# Editing a minibinder against cytosine deaminase

Target, cytosine deaminase: MAFDDQLEIPKGYSEGGVPIGGALIHEDGRVLGRGHNMRFQKCSATLHGEISTLENAGRLNGGVYKGCTMYTTLSPCDMCTGAIIMYGIKRVVLGENATFIGGEDYLRQRGVEVVNLDNQECKDLMAKFIKERPADWNEDIGTE

Starting minibinder: SLEELFRELAREATNEDDLDAFVVRFILFLIFYDDDGDDDDAREEYERALRRVARRLRRERRRS

Folding the sequences together gives this model.
């Protein structure tokens, strides 16, 4: 994959917050929003990548969500799982669930299609963050 | 440039599985670049490119 060979790893990841992002894309091709975890940038207990994405998408008619896929780089936590279910988002694509497993089973039980890409870049990024900043990670998932 | 890199990634997408993988990789990429740039112009270009990929793949789904 030429992508990795042509880029230096930017310093921003090591100086930023939790490196988890998301995008909300409608089946008709619209990109309704994107975002990333803003725990550190906004001192937020709730703005995980998925919630930040929903905030940035703004107020949408309830029917719009039903045609959407939520993309996220990491398995969604219980909070984000609830938001996905509440709005009837039909499909979730997650980058990996090796470093964290959230509400995937519950999403499936509620009729949401869940696709795990098992993406090595997502895994490597989160593993590095967890190794370097374990207290920050544990805080983000509510265990410290 | 970010535009050139995004166009390369968009060119690699040929089906729904490739689109899903492309979108997730693109989100990862933008986490890195947004931390460095924080420029509204770069963000707009990124979002425009992502919309182009989504529209292309929507057309491909209709044809299959």
């Amino acid at each position: 994959m030429a992508f990795d060979d042509q880029l230096e790893i930017p310093k921003g990841y090591s100086e930023g917050g939790v490196p988890i992002g998301g995008a909300l894309i409608h089946e008709d091709g619209r990109v309704l929003g994107r975002g990333h975890n803003m725990r550190f940038q906004k001192c937020s207990a709730t703005l995980h990548g998925e919630i930040s994405t929903l905030e940035n998408a703004g107020r949408l008619n309830g029917g719009v969500y039903k045609g959407c896929t939520m993309y996220t780089t990491l398995s969604p936590c219980d909070m984000c799982t609830g938001a996905i279910i509440m709005y009837g988002i039909k499909r979730v694509v997650l980058g990996e669930n090796a470093t964290f497993i959230g509400g995937e089973d519950y999403l499936r039980q509620r009729g949401v299609e869940v696709v795990n890409l098992d993406n090595q870049e997502c895994k490597d990024l989160m593993a590095k963050f967890i190794k370097e900043r374990p207290a920050d990670w544990n805080e983000d998932i509510g265990t410290e | 440039s970010l535009e050139e890199l995004f166009r390369e990634l968009a060119r690699e997408a040929t089906n729904e599985d490739d689109l899903d993988a492309f979108v997730v990789r693109f989100i990862l990429f933008l986490i890195f670049y947004d931390d460095d740039g924080d420029d509204d112009d770069a963000r707009e270009e990124y979002e425009r490119a992502l919309r182009r990929v989504a529209r292309r793949l929507r057309r491909e789904r209709r044809r299959s």

The binder's second helix lay across the target's strands, meeting a largely nonpolar patch around target Ala23, Ile25 and Tyr71, bordered by charged Arg34, Arg91 and Glu121. Helix 1 touched target Phe3, and helix 3 reached target Val31.

All structures and binding effects here were computed, not measured. Each variant was made from and compared with the reference, the best design up to that point.

## Valine 23 to leucine, arginine 25 to tyrosine, aspartate 36 to serine

Predicted affinity was lower, and the binder could not be placed reliably. In helix 2, Val23 had rested against target Ile25 and Tyr71, while Arg25 paired with target Glu121. Crowding or the lost charge may have mattered; loop residue Asp36 had no lasting contact.

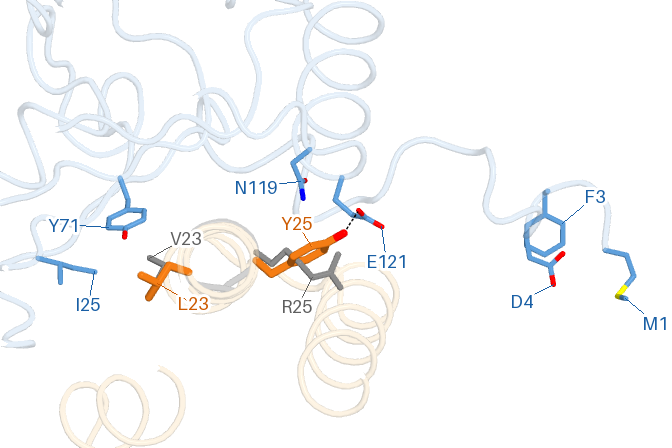
Arginine 25 to tyrosine and valine 23 to leucine (old side chains gray, new orange) near target Ile25, Tyr71 and Glu121 (blue). The close-ups each come from a single predicted structure, whose polar contacts are dashed; the text goes by what most predictions agree on, which may be fewer bonds.

## Leucine 5 to tyrosine, isoleucine 31 to valine, arginine 43 to lysine

These edits left predicted binding about the same, although the binder shifted. Tyr5 still met target Phe3, and Lys43 remained near the similarly charged target Arg34. The shorter Val31 kept target Pro19 but lost Ile20 and Gly21.

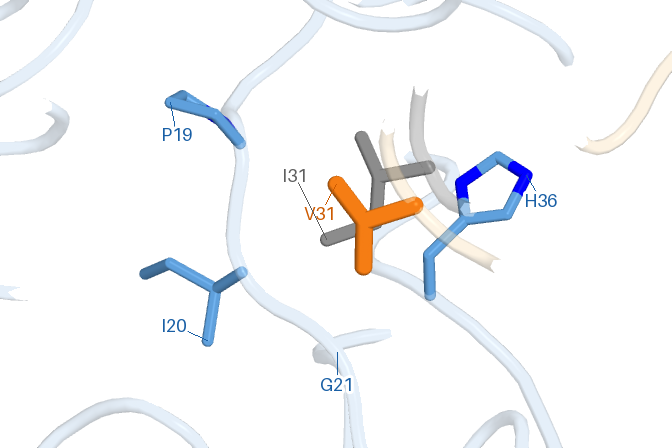
Isoleucine 31 to valine beside target Pro19, Ile20 and Gly21.

## Leucine 28 to valine

Predicted affinity hardly moved. Leucine had fitted against target Thr73, Glu121 and Cys122, whereas valine only grazed that area, suggesting that this helix 2 position did not require close packing.

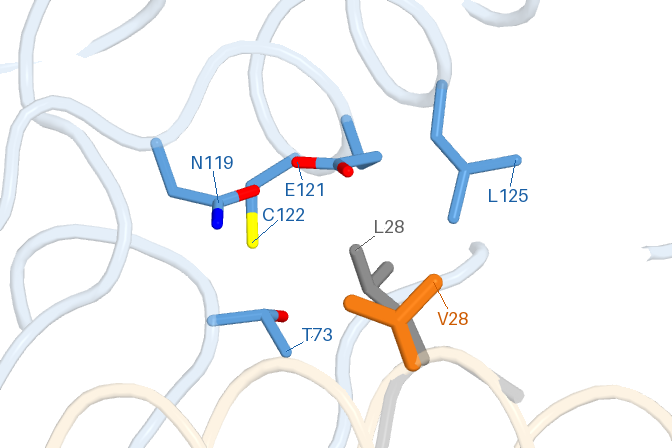
Leucine 28 to valine near target Thr73, Cys122 and Leu125.

## Leucine 28 to methionine, phenylalanine 32 to tryptophan, arginine 58 to glutamine

The variant was predicted to bind much like the reference. Met28 added target Leu125, while Trp32 kept target Pro10 but lost Tyr13 and Leu125, perhaps an even trade. Gln58 made no steady contact.

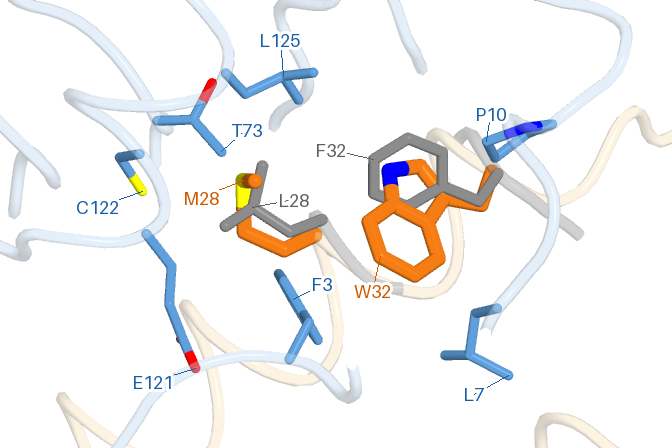
Leucine 28 to methionine and phenylalanine 32 to tryptophan near target Pro10 and Leu125.

## Arginine 25 to histidine, isoleucine 27 to tyrosine, phenylalanine 32 to tyrosine

These helix 2 edits were predicted to diminish binding, and no dependable complex emerged. Ile27 had nestled against target Gly21, Gly22, Ala23, Tyr71 and Thr73. Tyrosine may have been too bulky there, though that edit was never tested alone.

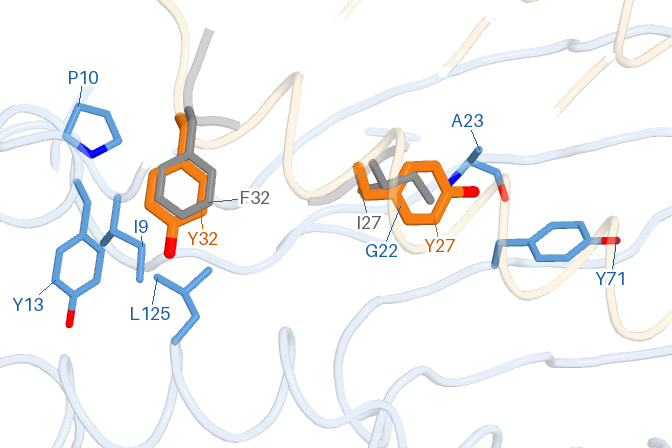
Isoleucine 27 and phenylalanine 32, each to tyrosine, near target Pro10, Ala23 and Tyr71.

## Arginine 25 to histidine, aspartate 34 to tryptophan, arginine 61 to tyrosine

Predicted affinity held steady. His25 kept target Phe3 but lost the salt bridge to Glu121. In the binder's loop, Trp34 replaced a salt bridge to target Arg34 with packing there and a hydrogen bond to target His36, possibly compensating. Position 61 stayed off the interface.

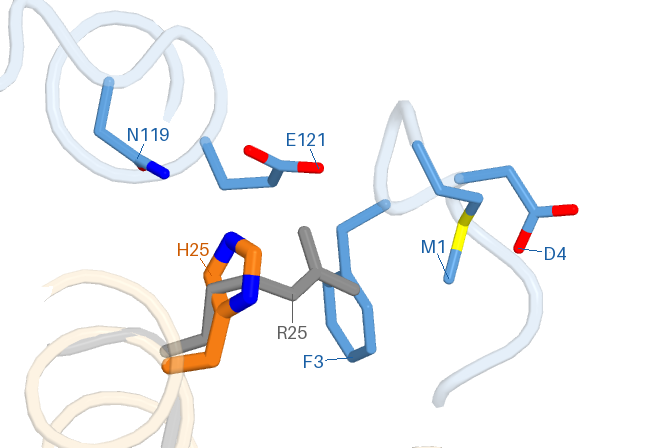
Arginine 25 to histidine near target Phe3 and Glu121.

## Aspartate 20 to alanine, arginine 25 to leucine, arginine 55 to serine

Predicted affinity was far lower, with no trustworthy placement. Asp20 in helix 2 had formed a hydrogen bond with target Tyr71 and a salt bridge with Arg91; alanine can do neither. That loss plausibly contributed, alongside the removal of Arg25's charge. Arg55 had only brushed target Gly29.

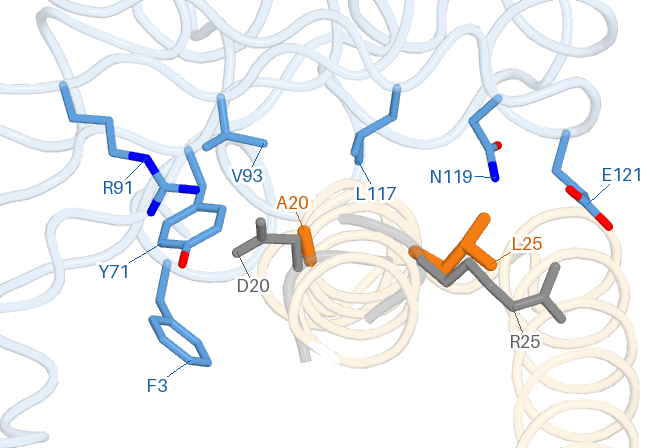
Aspartate 20 to alanine and arginine 25 to leucine near target Tyr71, Arg91 and Glu121.

## Leucine 50 to isoleucine

This helix 3 edit was predicted to boost binding greatly, and the variant became the reference. Leucine had touched target Val31; isoleucine also reached Ile25. The binder shifted, bringing Tyr46, Glu47 and Arg51 against target Phe3, Val31 and Gly29, respectively, while Leu28 left target Thr73. Branching closer to the backbone may have seated the helix better on this nonpolar patch.

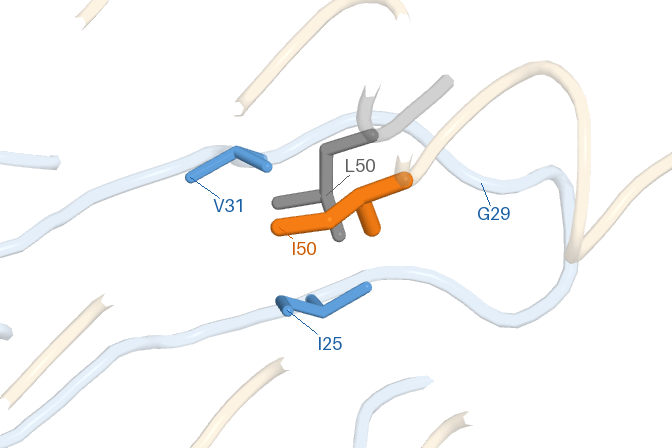
Leucine 50 to isoleucine near target Ile25 and Val31, with the old binder laid onto the new pose.

## Leucine 2 to proline, aspartate 20 to glutamine, aspartate 39 to glycine

Lower predicted affinity followed. Neutral Gln20 preserved the packing but lost the hydrogen bond to target Tyr71 and the salt bridge to Arg91, again suggesting a role for the acid. Positions 2 and 39 lacked steady contacts, although proline and glycine could have weakened their helices.

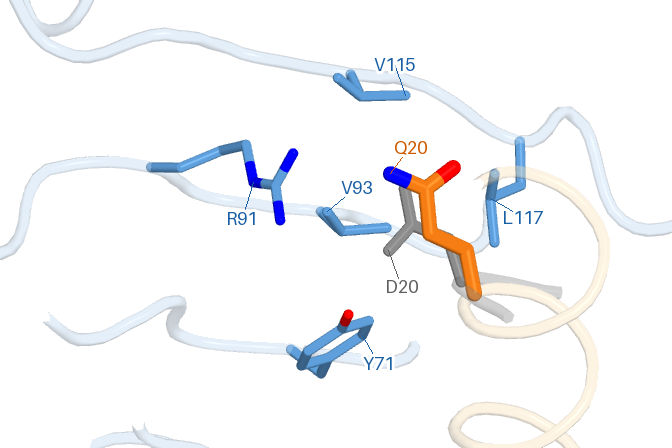
Aspartate 20 to glutamine beside target Tyr71 and Arg91.

## Aspartate 17 to arginine, tyrosine 46 to alanine, arginine 58 to lysine

Predicted affinity was higher, and all three edits were carried forward. Unlike aspartate, Arg17 in helix 2 reached target Leu117 and hydrogen-bonded to its backbone. In helix 3, Lys58 gave up target Asp28 but formed a salt bridge with Glu27. Together, these gains may have outweighed losing Tyr46's contact with target Phe3.

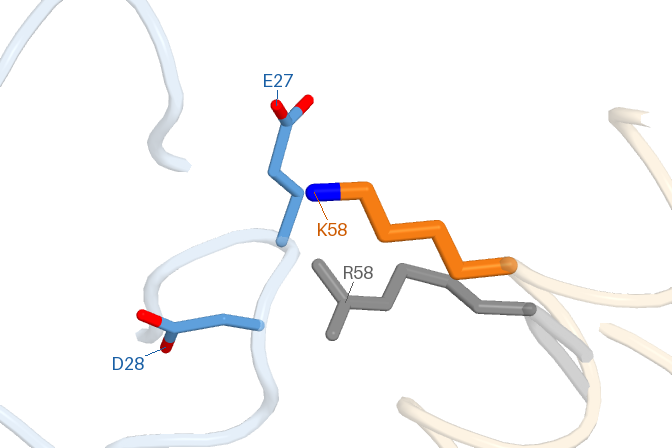
Arginine 58 to lysine beside target Glu27 and Asp28.

## Aspartate 20 to glutamate, phenylalanine 32 to arginine, arginine 55 to glutamate

Little changed in predicted binding. Despite a shifted pose, Glu20 preserved the polar bonds to target Tyr71 and Arg91, suggesting that either acid could serve. Arg32 lost target Pro10, and Glu55 lost a hydrogen bond to the backbone of target Asp28; new helix 2 packing may have offset this.

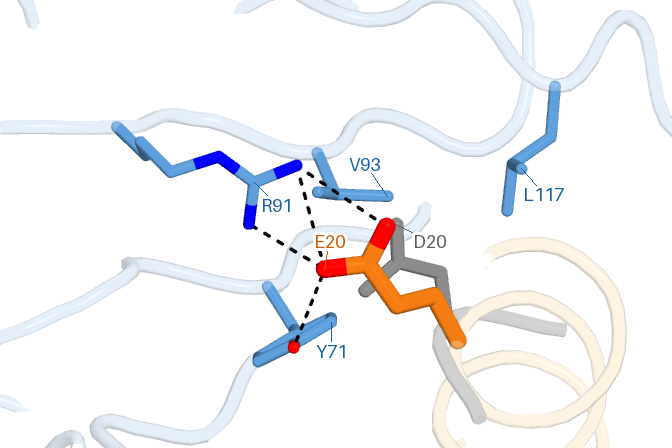
Aspartate 20 to glutamate beside target Tyr71 and Arg91.

## Arginine 17 to valine, isoleucine 50 to tyrosine, arginine 51 to leucine

This combination was predicted to diminish binding sharply. Val17 lost target Leu117, and Leu51 moved from target Gly29 to Val31. Tyr50 still met target Ile25 and Val31, but the binder shifted and Glu16 lost its salt bridge to target Arg91. The large ring may have displaced helix 3, though its effect was not isolated.

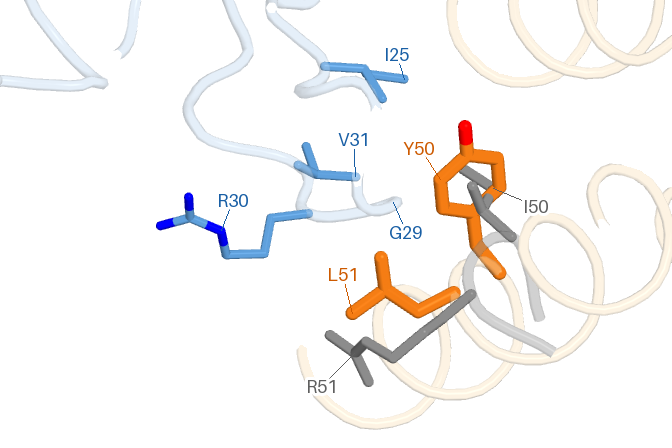
Isoleucine 50 to tyrosine and arginine 51 to leucine near target Ile25 and Val31, with the old binder laid onto the new pose.

## Glutamate 16 to histidine, arginine 25 to proline, leucine 30 to tyrosine

Predicted affinity was much lower, and the binder's position became uncertain. Proline probably disrupted the middle of helix 2. The edits also removed Glu16's charge opposite target Arg91 and enlarged the side chain facing target Arg34.

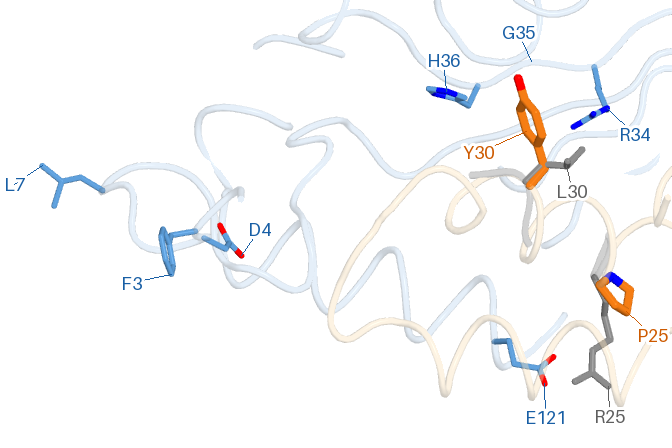
Leucine 30 to tyrosine and arginine 25 to proline near target Phe3, Arg34 and Glu121.

## Glutamate 8 to arginine

Reversing this helix 1 charge left predicted affinity essentially unchanged. Neither side chain steadily touched the target. Lys58's salt bridge to target Glu27 disappeared, suggesting it was dispensable.

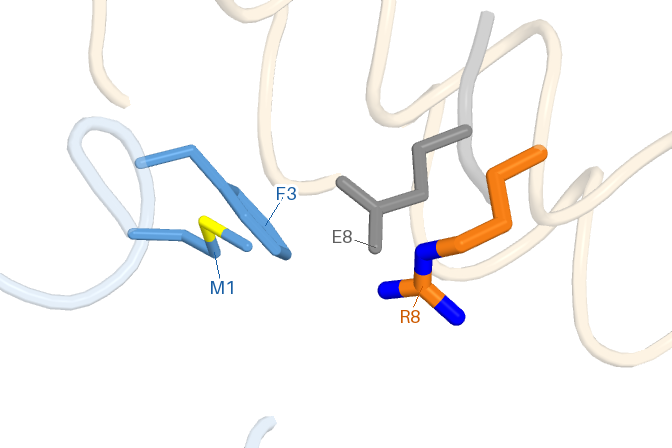
Glutamate 8 to arginine, with target Met1 and Phe3.

## Valine 24 to isoleucine, phenylalanine 32 to histidine, arginine 51 to isoleucine

Together, these edits were predicted to boost binding, and they entered the reference. The larger Ile24 kept target Leu117 and added Tyr71. His32 exchanged target Leu125 for Leu7 and Ile9 while retaining Pro10, and Ile51 added target Arg30 to Gly29. A closer fit may explain the gain, although Ile50 moved off target Val31 toward Gly29 and no single edit could be credited.

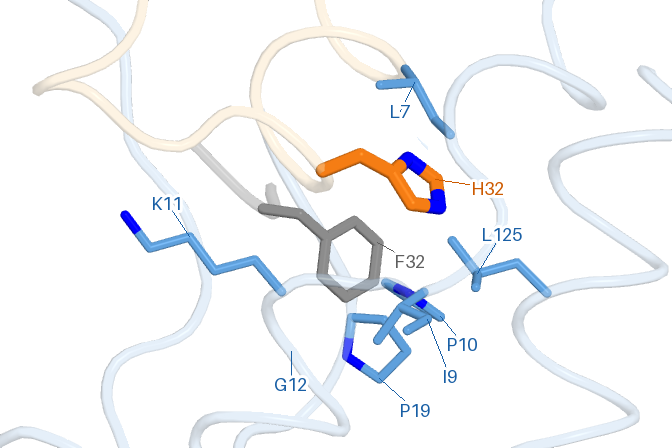
Phenylalanine 32 to histidine near target Leu7, Ile9 and Pro10.

## Alanine 21 to glutamate, phenylalanine 26 to tyrosine, leucine 30 to methionine

Predicted affinity was similar, so the reference stayed. Along helix 2, Glu21 leaned more fully on target Leu117, Tyr26 reached target Val31, and Met30 kept target Arg34. Ile24 lost target Tyr71, perhaps cancelling any benefit.

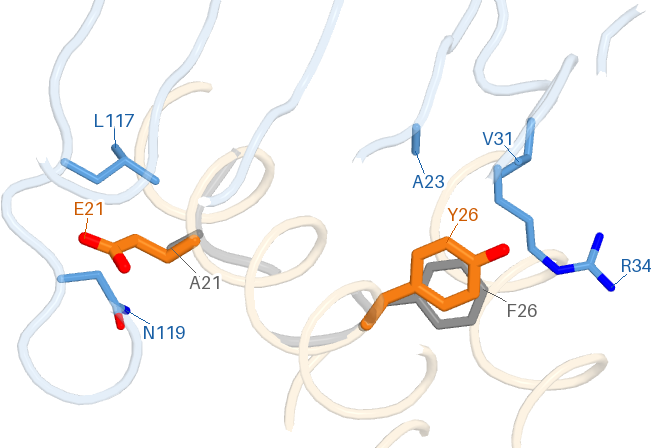
Alanine 21 to glutamate and phenylalanine 26 to tyrosine near target Val31 and Leu117.

## The final design and what the target favored

The best design had far higher predicted affinity than the start, having acquired Arg17, Ile24, His32, Ala46, Ile50, Ile51 and Lys58.

Final sequence: SLEELFRELAREATNERDLDAFVIRFILFLIHYDDDGDDDDAREEAERAIIRVARRLKRERRRS

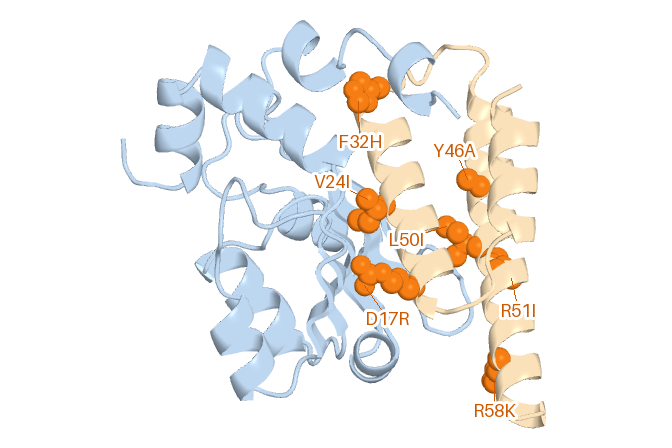
The final complex, with the target pale blue, the binder pale orange and the edited side chains as orange spheres.

The predictions favored branched nonpolar side chains at binder positions 23, 24 and 27, around target Tyr71, with an acid at 20 to engage target Tyr71 and Arg91. The clearest preference was for isoleucine at 50, beside target Ile25. Arg17 against target Leu117, His32 near target Pro10 and Ile51 by target Gly29 were supported only in combinations, while positions 28 and 32 tolerated some variety.

The predictions disfavored variants that removed the acid at 20, put tyrosine at 27 or 50, or introduced proline into helix 2, though each of those changes came with other edits.